The surface in question lies on the THUMP domain of ribosomal RNA large subunit methyltransferase K/L from Hydrogenovibrio crunogenus. It runs from a helix bearing tryptophan and leucines, across nonpolar strand residues, to loops that offer aspartates and exposed backbone.

The target sequence is: VGYRSCLWSRLANRIYLVLLETELPNQEALSSVVQSIDWSKHIDKEGTFAVSFSGQGLGITHSHYGALKIKDGIVDYFREHYQVRPSIDTEVPDIRVHGHLNRNQLTLSLDL

The starting design, a helical minibinder of 64 residues, is: SSFRERFRAFRLRAYYAVLNAGKNAKKVFLKYLPELKEMAKKSKYKGAREAIIKLFEEAAKELN

Predicted complex (target, then binder):
């Protein structure tokens, strides 16, 4: 019942579809880990997105800073691979990305 | 007002209907399942649509 109860609670309130769970060796690795995901499968290069962040670790203590680092990683991915980038829309983005950091354990998800 | 908000509202409606259904939980959820799948298909999460639909189908299988 625990797993099923968690699934149903997530269905009602918020669904996070996990893209990646990994351990970071340090704060600096966040960018390369973010860029390891094929973001073109999830965000149109001419679309919009927003990033949110929860938790803390590895010297990241503010959600705004964590969100900014992930956003920069996604933008860097698109600039390197496509020489364009999706736009930020914090109000009504096409895609919402969520990062969660617990100590050195990073979870990146799509926030439905 | 947005599609995302309407999708969340419908998911919430389905959740409470199932929670209140007791032994009829699966029967009740199966009435909501077609529209949940249609709303998932209309989302801009195109790369994740199939995973979202599978999530709903797995929930249906886990109910009695």
């Amino acid at each position: 019942v625990g797993y099923r109860s968690c699934l149903w609670s997530r269905l009602a309130n918020r669904i996070y579809l996990v893209l990646l769970e990994t351990e970071l060796p340090n704060q600096e690795a966040l960018s390369s880990v973010v860029q390891s995901i094929d973001w073109s499968k999830h965000i149109d290069k001419e679309g919009t997105f927003a990033v949110s962040f929860s938790g803390q670790g590895l010297g990241i203590t503010h959600s705004h800073y964590g969100a900014l680092k992930i956003k920069d990683g996604i933008v860097d991915y698109f600039r390197e691979h496509y020489q364009v980038r999706p736009s930020i829309d914090t109000e009504v983005p096409d895609i919402r990305v969520h990062g969660h950091l617990n100590r050195n354990q990073l979870t990146l998800s799509l926030d439905l | 007002s947005s599609f995302r908000e309407r999708f969340r509202a419908f998911r919430l409606r389905a959740y409470y209907a199932v929670l209140n259904a007791g032994k009829n939980a699966k029967k009740v959820f199966l009435k909501y399942l077609p529209e949940l799948k249609e709303m998932a298909k209309k989302s801009k999460y195109k790369g994740a649509r199939e995973a979202i639909i599978k999530l709903f189908e797995e929930a249906a299988k886990e109910l009695n």

All structures and outcomes here are computed predictions, and no binding has been measured. Each variant is built on the current lead, the best design so far, and compared with it. Initially that is the starting design, which cannot be placed on the target with confidence.

Q: What does R4Y do in the binder's first helix, where Arg4 has no known partner?

A: The variant is predicted to bind more weakly and is dropped. Trading a positive charge for an aromatic ring leaves the placement uncertain, so no contact explains the loss.

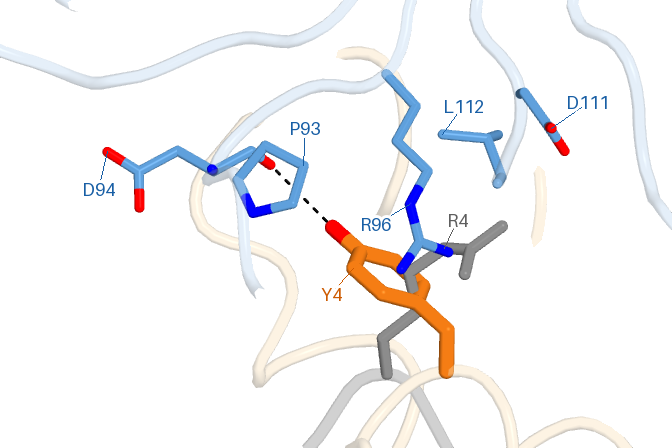
R4Y near target Asp94, Arg96 and Asp111, with the old side chain gray, the new one orange and target residues blue. In every panel, a dashed line is a polar contact in that particular model; the text goes by what most predictions agree on, which may be fewer bonds.

Q: How about Y45V/I52W/L55S, which changes a loop tyrosine and two third-helix residues, none with assignable contacts?

A: Weaker binding is predicted. The loop loses a ring, while the helix gains bulk at one site and polarity at another, but these effects cannot be separated.

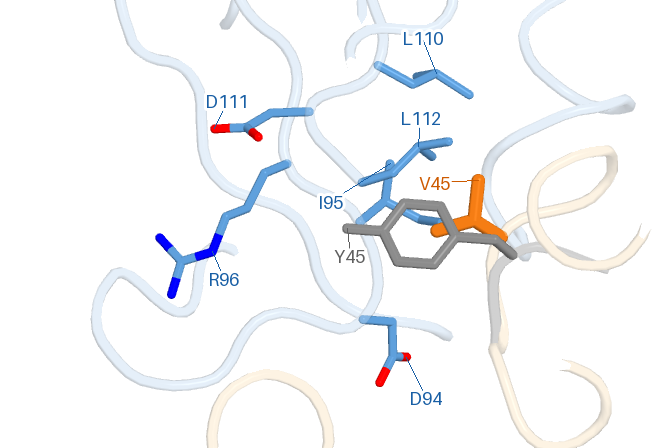
Y45V near target Asp94, Ile95 and Leu112.

Q: Binder Arg11, in the first helix, has no established contacts either. What follows from R11L?

A: This variant is expected to bind more weakly. Leucine suits a helix but lacks arginine's charge and side-chain hydrogen bonds; without a reliable complex, the cause stays open.

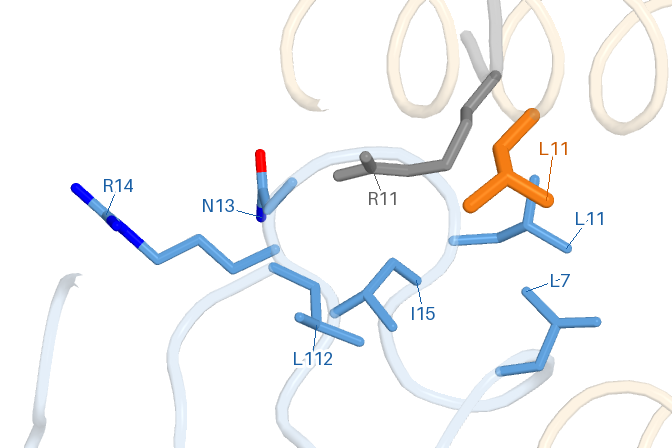
R11L near target Leu11, Asn13 and Leu112.

Q: Suppose Y45E makes the binder's loop tyrosine, whose partners are unknown, acidic?

A: Predicted binding weakens. The binder still has no dependable position from which to read a reason.

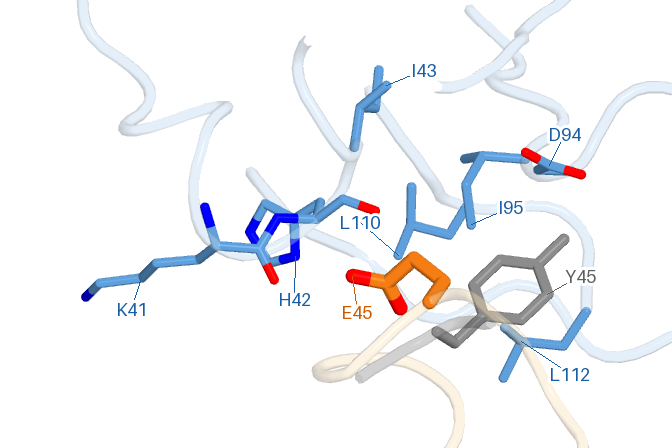
Y45E near target His42, Asp94 and Ile95.

Q: And K46I, replacing a lysine of uncertain contacts at the start of the binder's third helix?

A: It is predicted to bind more weakly. A flexible, charged side chain becomes branched and nonpolar, and no clear interface emerges.

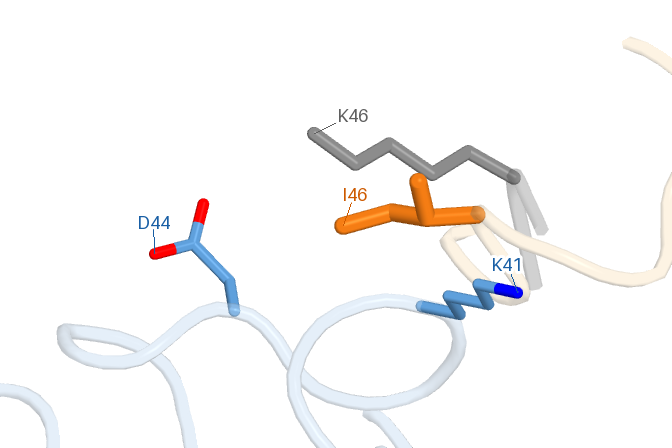
K46I near target Lys41 and Asp44.

Q: What happens with F29R/L55H/L63V, in the binder's second helix, third helix and tail, where no contacts are defined?

A: The prediction is for weaker binding. Two hydrophobic residues turn polar, which might cost packing, though the model is too uncertain to show it.

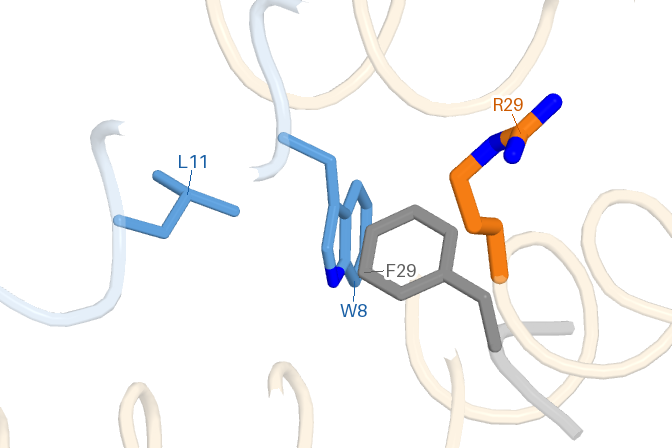
F29R near target Trp8 and Leu11.

Q: I52V/E62R/L63F alters the third helix and tail, again at residues without known partners. How does it fare?

A: It is modelled as binding more weakly. A shortened side chain, a reversed charge and an added ring arrive together, with no trustworthy contacts to distinguish them.

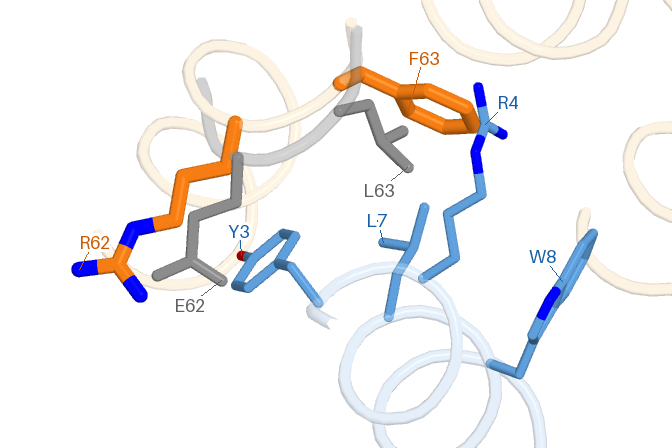
E62R and L63F near target Tyr3, Arg4, Leu7 and Trp8.

Q: What about R11D/K46N/E62W, replacing charged residues of unknown contacts in the first helix, third helix and tail?

A: Binding is expected to weaken. The binder becomes less positive, but its placement remains unresolved, as does the cause.

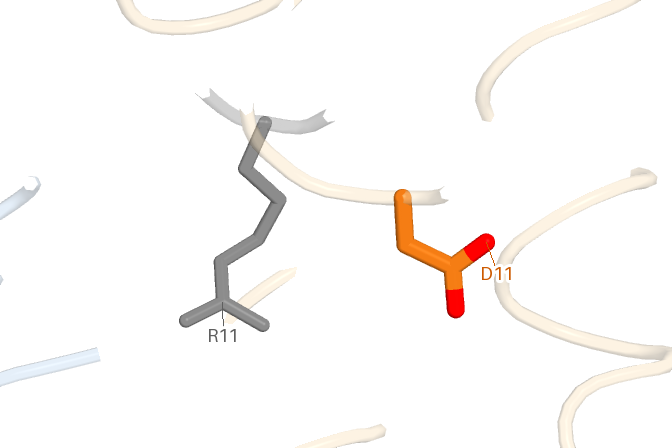
R11D, with the old binder overlaid on the new pose and no target residue close enough to draw.

Q: Does L12V matter, at a first-helix leucine with no assigned partner?

A: Predicted binding is about the same, and the starting design remains the current lead. The shorter side chain brings no clearer placement.

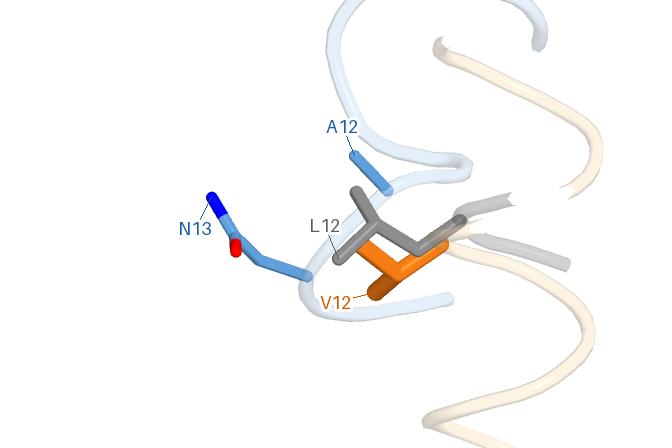
L12V near target Ala12 and Asn13.

Q: What does P34K do to the binder's second helix, where Pro34 has no established contact?

A: The variant is predicted to bind far more tightly and becomes the current lead. The binder now takes a defined position, yet its Lys34 makes no lasting contact with the target. Proline lacks the backbone hydrogen that a helix uses for bonding, so its removal probably lets this helix form more regularly and helps arrange the binding face.

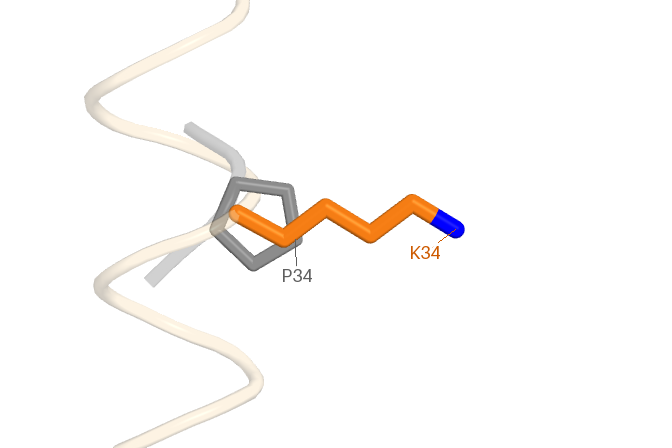
P34K, with the old binder overlaid on the new pose and no target residue close enough to draw.

Q: Binder Gly47, early in the third helix, forms a backbone-to-backbone hydrogen bond with target Lys41. What comes of G47V?

A: Tighter binding is predicted, and G47V joins P34K in the current lead. In place of that bond, valine rests against target Lys41 and His42. Binder Ser2 gains a hydrogen bond to the backbone of target Val92, and binder Leu12 meets target Ala12, while binder Glu5, Ala48 and Ile52 lose their packing with target Val92, Leu112 and Ile15, respectively. Valine plausibly fills space that glycine leaves empty.

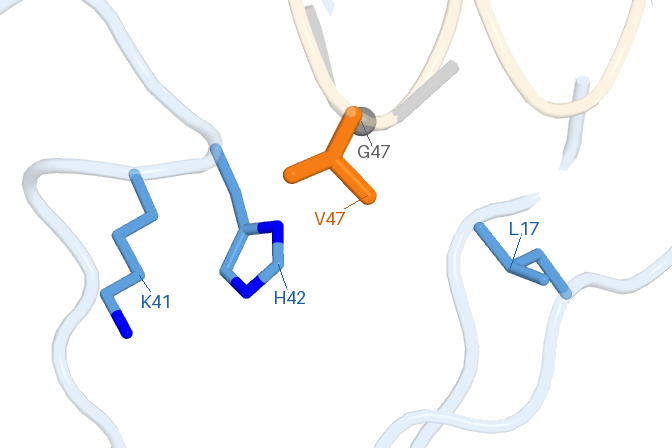
G47V near target Leu17, Lys41 and His42.

Q: Binder Phe3, in the first helix, lies against target Asp94 and Ile95, and its backbone hydrogen-bonds to that aspartate. How does F3I compare?

A: It is predicted to bind more weakly. Isoleucine keeps only the packing with target Asp94. Binder Ser2 loses its hold on target Val92 and Asp94, and binder Arg4 its backbone bond to the latter. New packing elsewhere, on target Arg10, Leu11 and Val92, apparently fails to compensate. The ring seems to seat this whole end of the helix.

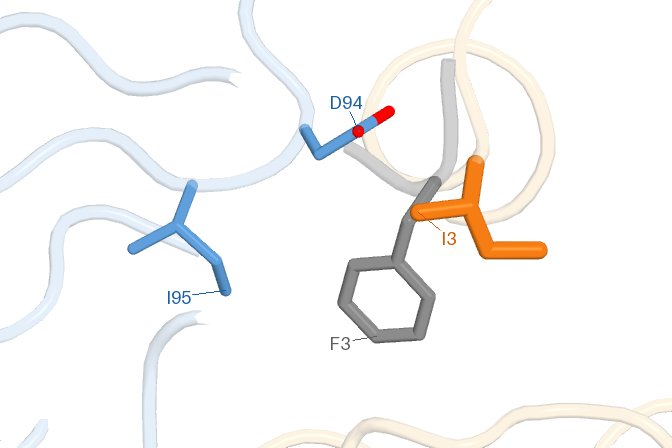
F3I near target Asp94 and Ile95.

Q: Binder Arg11 now hydrogen-bonds to the backbones of target Leu11, Asn13 and Leu112 and touches target Ile15. What is the effect of R11I?

A: Far weaker binding is predicted. Isoleucine merely leans on target Leu11. Arginine's long arm can donate hydrogen bonds to several backbone carbonyls at once, and losing that bridge between separate stretches of the target is the likely cost.

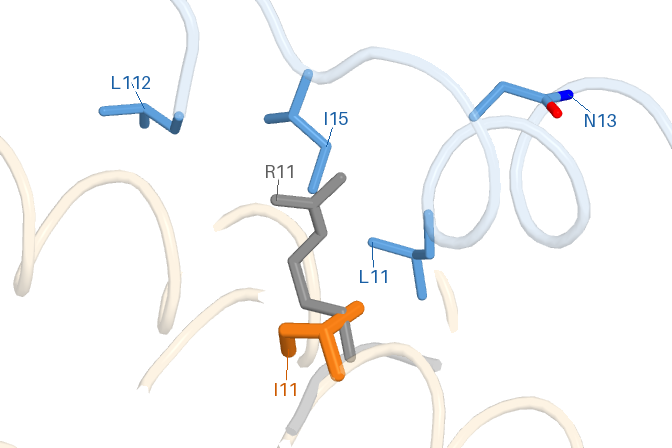
R11I near target Leu11, Asn13, Ile15 and Leu112.

Q: In the binder's loop, Lys44 forms a salt bridge with target Asp44, while Tyr45 contacts target Ile43, Asp44 and Ile95 and hydrogen-bonds to target Asp94. Binder Ile52 just grazes target Leu112. What does K44V/Y45R/I52Q do?

A: This variant is expected to bind far more weakly, and it can no longer be placed reliably. Removing the charge pair and the aromatic packing together may release the loop, though no single replacement can be blamed.

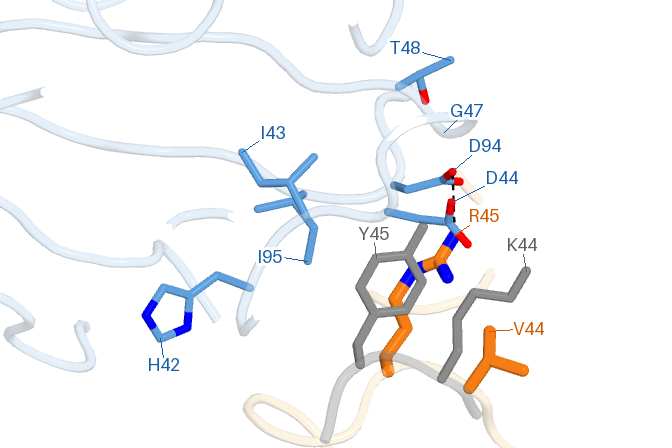
K44V and Y45R near target Ile43, Asp44, Asp94 and Ile95.

Q: Consider R11I/F29L/V47Y. Binder Arg11 bonds to target backbone, Phe29 touches target Trp8, and Val47 touches target Lys41 and His42. What results?

A: The variant is predicted to bind more weakly. Binder Ile11 contacts target Leu11, Leu29 stays on target Trp8, and Tyr47 retains only target His42. The loss is smaller than with R11I alone, so the other replacements may partly offset it, perhaps through a shift that brings binder Ile52 against target Ile15 and Leu112.

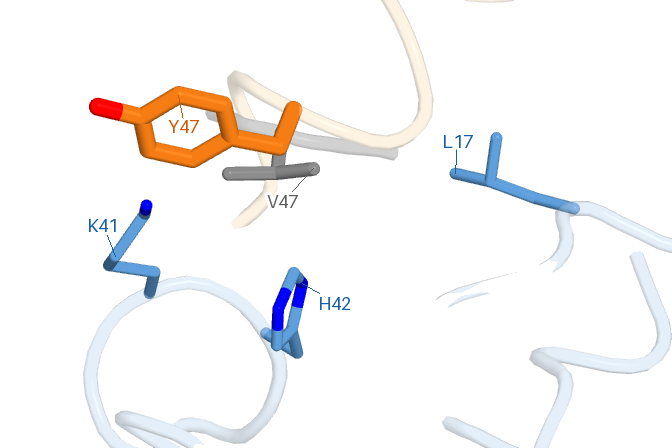
V47Y near target Leu17, Lys41 and His42.

Q: What if K44H alone replaces the loop lysine that packs and pairs with target Asp44?

A: Modelled binding is weaker. Histidine hydrogen-bonds to the aspartate, but the salt bridge goes, as does the packing of binder Arg4 on target Asp111. Being shorter and mostly neutral, histidine is probably a poorer partner for a carboxylate.

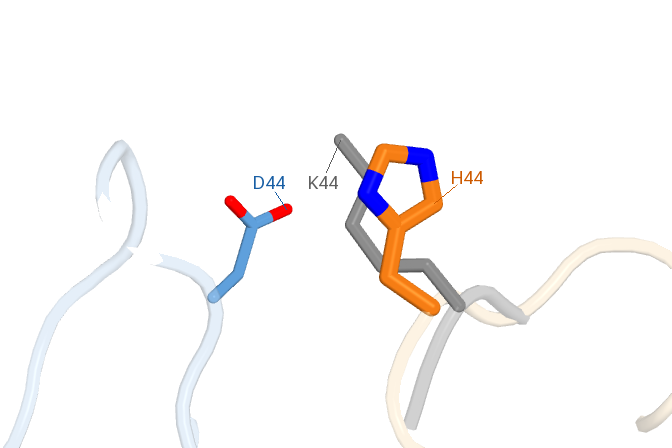
K44H near target Asp44.

Q: How does F3K fare, putting lysine where the binder's ring meets target Asp94 and Ile95?

A: It is predicted to bind far more weakly. Lysine finds no stable partner, despite the nearby aspartate, and binder Ser2 and Arg4 lose the same contacts as with F3I. Binder Leu19 and Phe29 gain packing on target Arg4 and Leu11, respectively. The order of phenylalanine, then isoleucine, then lysine suggests that a broad nonpolar surface matters more here than opposite charge.

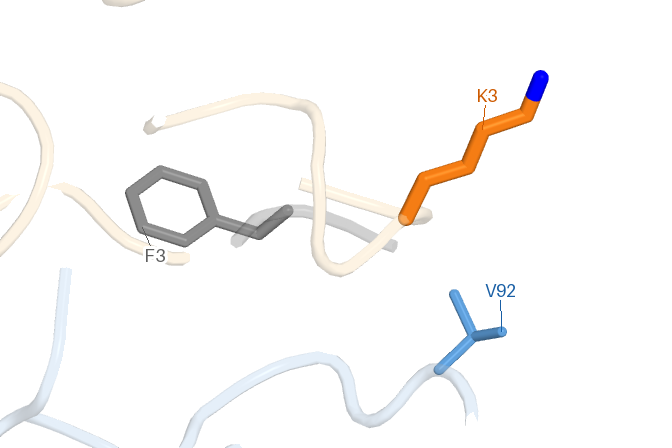
F3K near target Val92, with the old binder overlaid on the new pose.

Q: L12R/F29K/R49Y changes one residue in each binder helix. Leu12 touches target Ala12, Phe29 touches target Trp8, and Arg49 has no persistent contact. What is the outcome?

A: The variant is predicted to bind more tightly, and all three replacements enter the current lead. Binder Arg12 and Lys29 keep the same partners, presumably through their hydrocarbon stems, while Tyr49 makes no regular contact. Binder Arg4 shifts its packing from target Asp111 to Asp94, and binder Arg11 from target Ile15 to Leu11. Target Val92 gains a contact with binder Glu5 but loses its bond to binder Ser2. These exchanges neither clearly explain the gain nor single out one replacement.

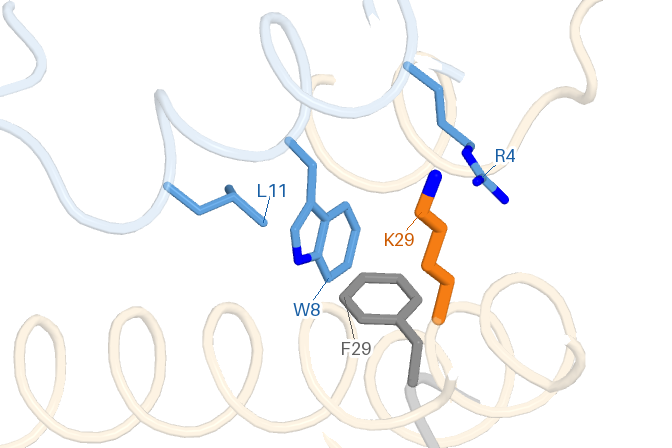
F29K near target Arg4, Trp8 and Leu11.

Q: Binder Lys23, in the loop after the first helix, has no consistent target contact. What does K23G change?

A: Predicted binding is essentially unchanged, and the replacement is not kept. Glycine does not engage the target either, which likely explains the indifference.

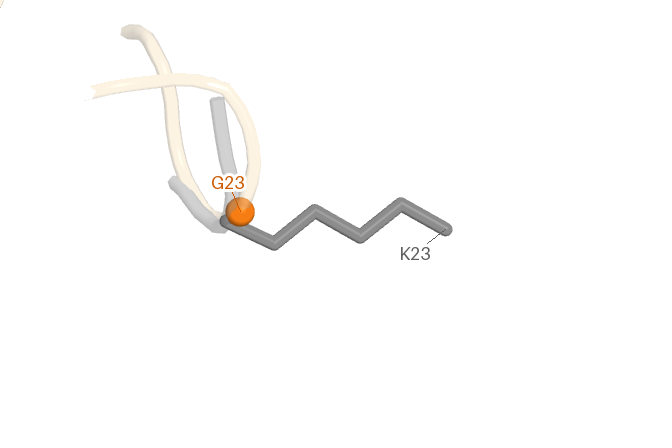
K23G, with no target residue close enough to draw.

The best design overall carries L12R/F29K/P34K/G47V/R49Y. It has a confidently modelled interface and is predicted to bind far more tightly than the starting design.

Its sequence is: SSFRERFRAFRRRAYYAVLNAGKNAKKVKLKYLKELKEMAKKSKYKVAYEAIIKLFEEAAKELN

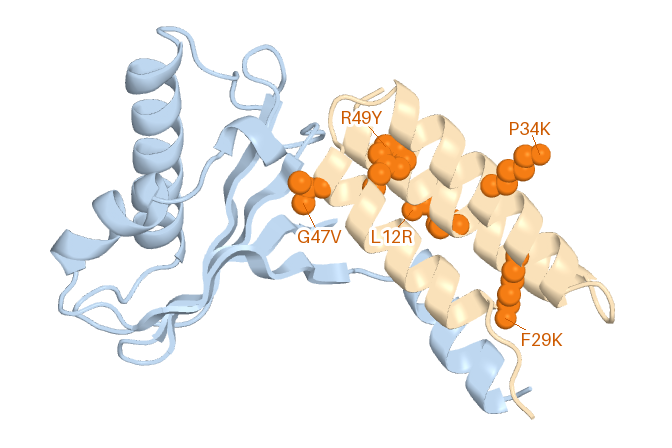
The whole final complex, with the target pale blue, the binder pale orange and side chains that differ from the start as orange spheres.

For this target, the predictions favor a binder with an aromatic ring at position 3, against target Asp94 and Ile95, and an arginine at position 11 to reach the backbone of target Leu11 and Asn13. They also favor a positive side chain at binder position 44, opposite target Asp44, and a compact nonpolar one at 47, beside target His42.

Other contacts complete the modelled interface, though their individual worth is less certain. Binder Arg4 forms a salt bridge with target Asp111, despite lying near target Arg14 and Arg96, and binder Tyr45 spans target Asp44, Asp94 and Ile95. Binder Phe7, Arg8 and Ile52 surround target Leu112, while binder Tyr15, Leu55, Phe56 and Ala59 cover the target helix bearing Trp8 and Leu11. Long, positive side chains are accommodated at binder positions 12 and 29, at least alongside R49Y.

The predictions argue against proline at binder position 34, a nonpolar residue at 11, isoleucine or especially lysine at 3, and stripping the loop of both its lysine and its tyrosine. They appear to reward regular helices, even away from the interface, that hold these contacts in place together.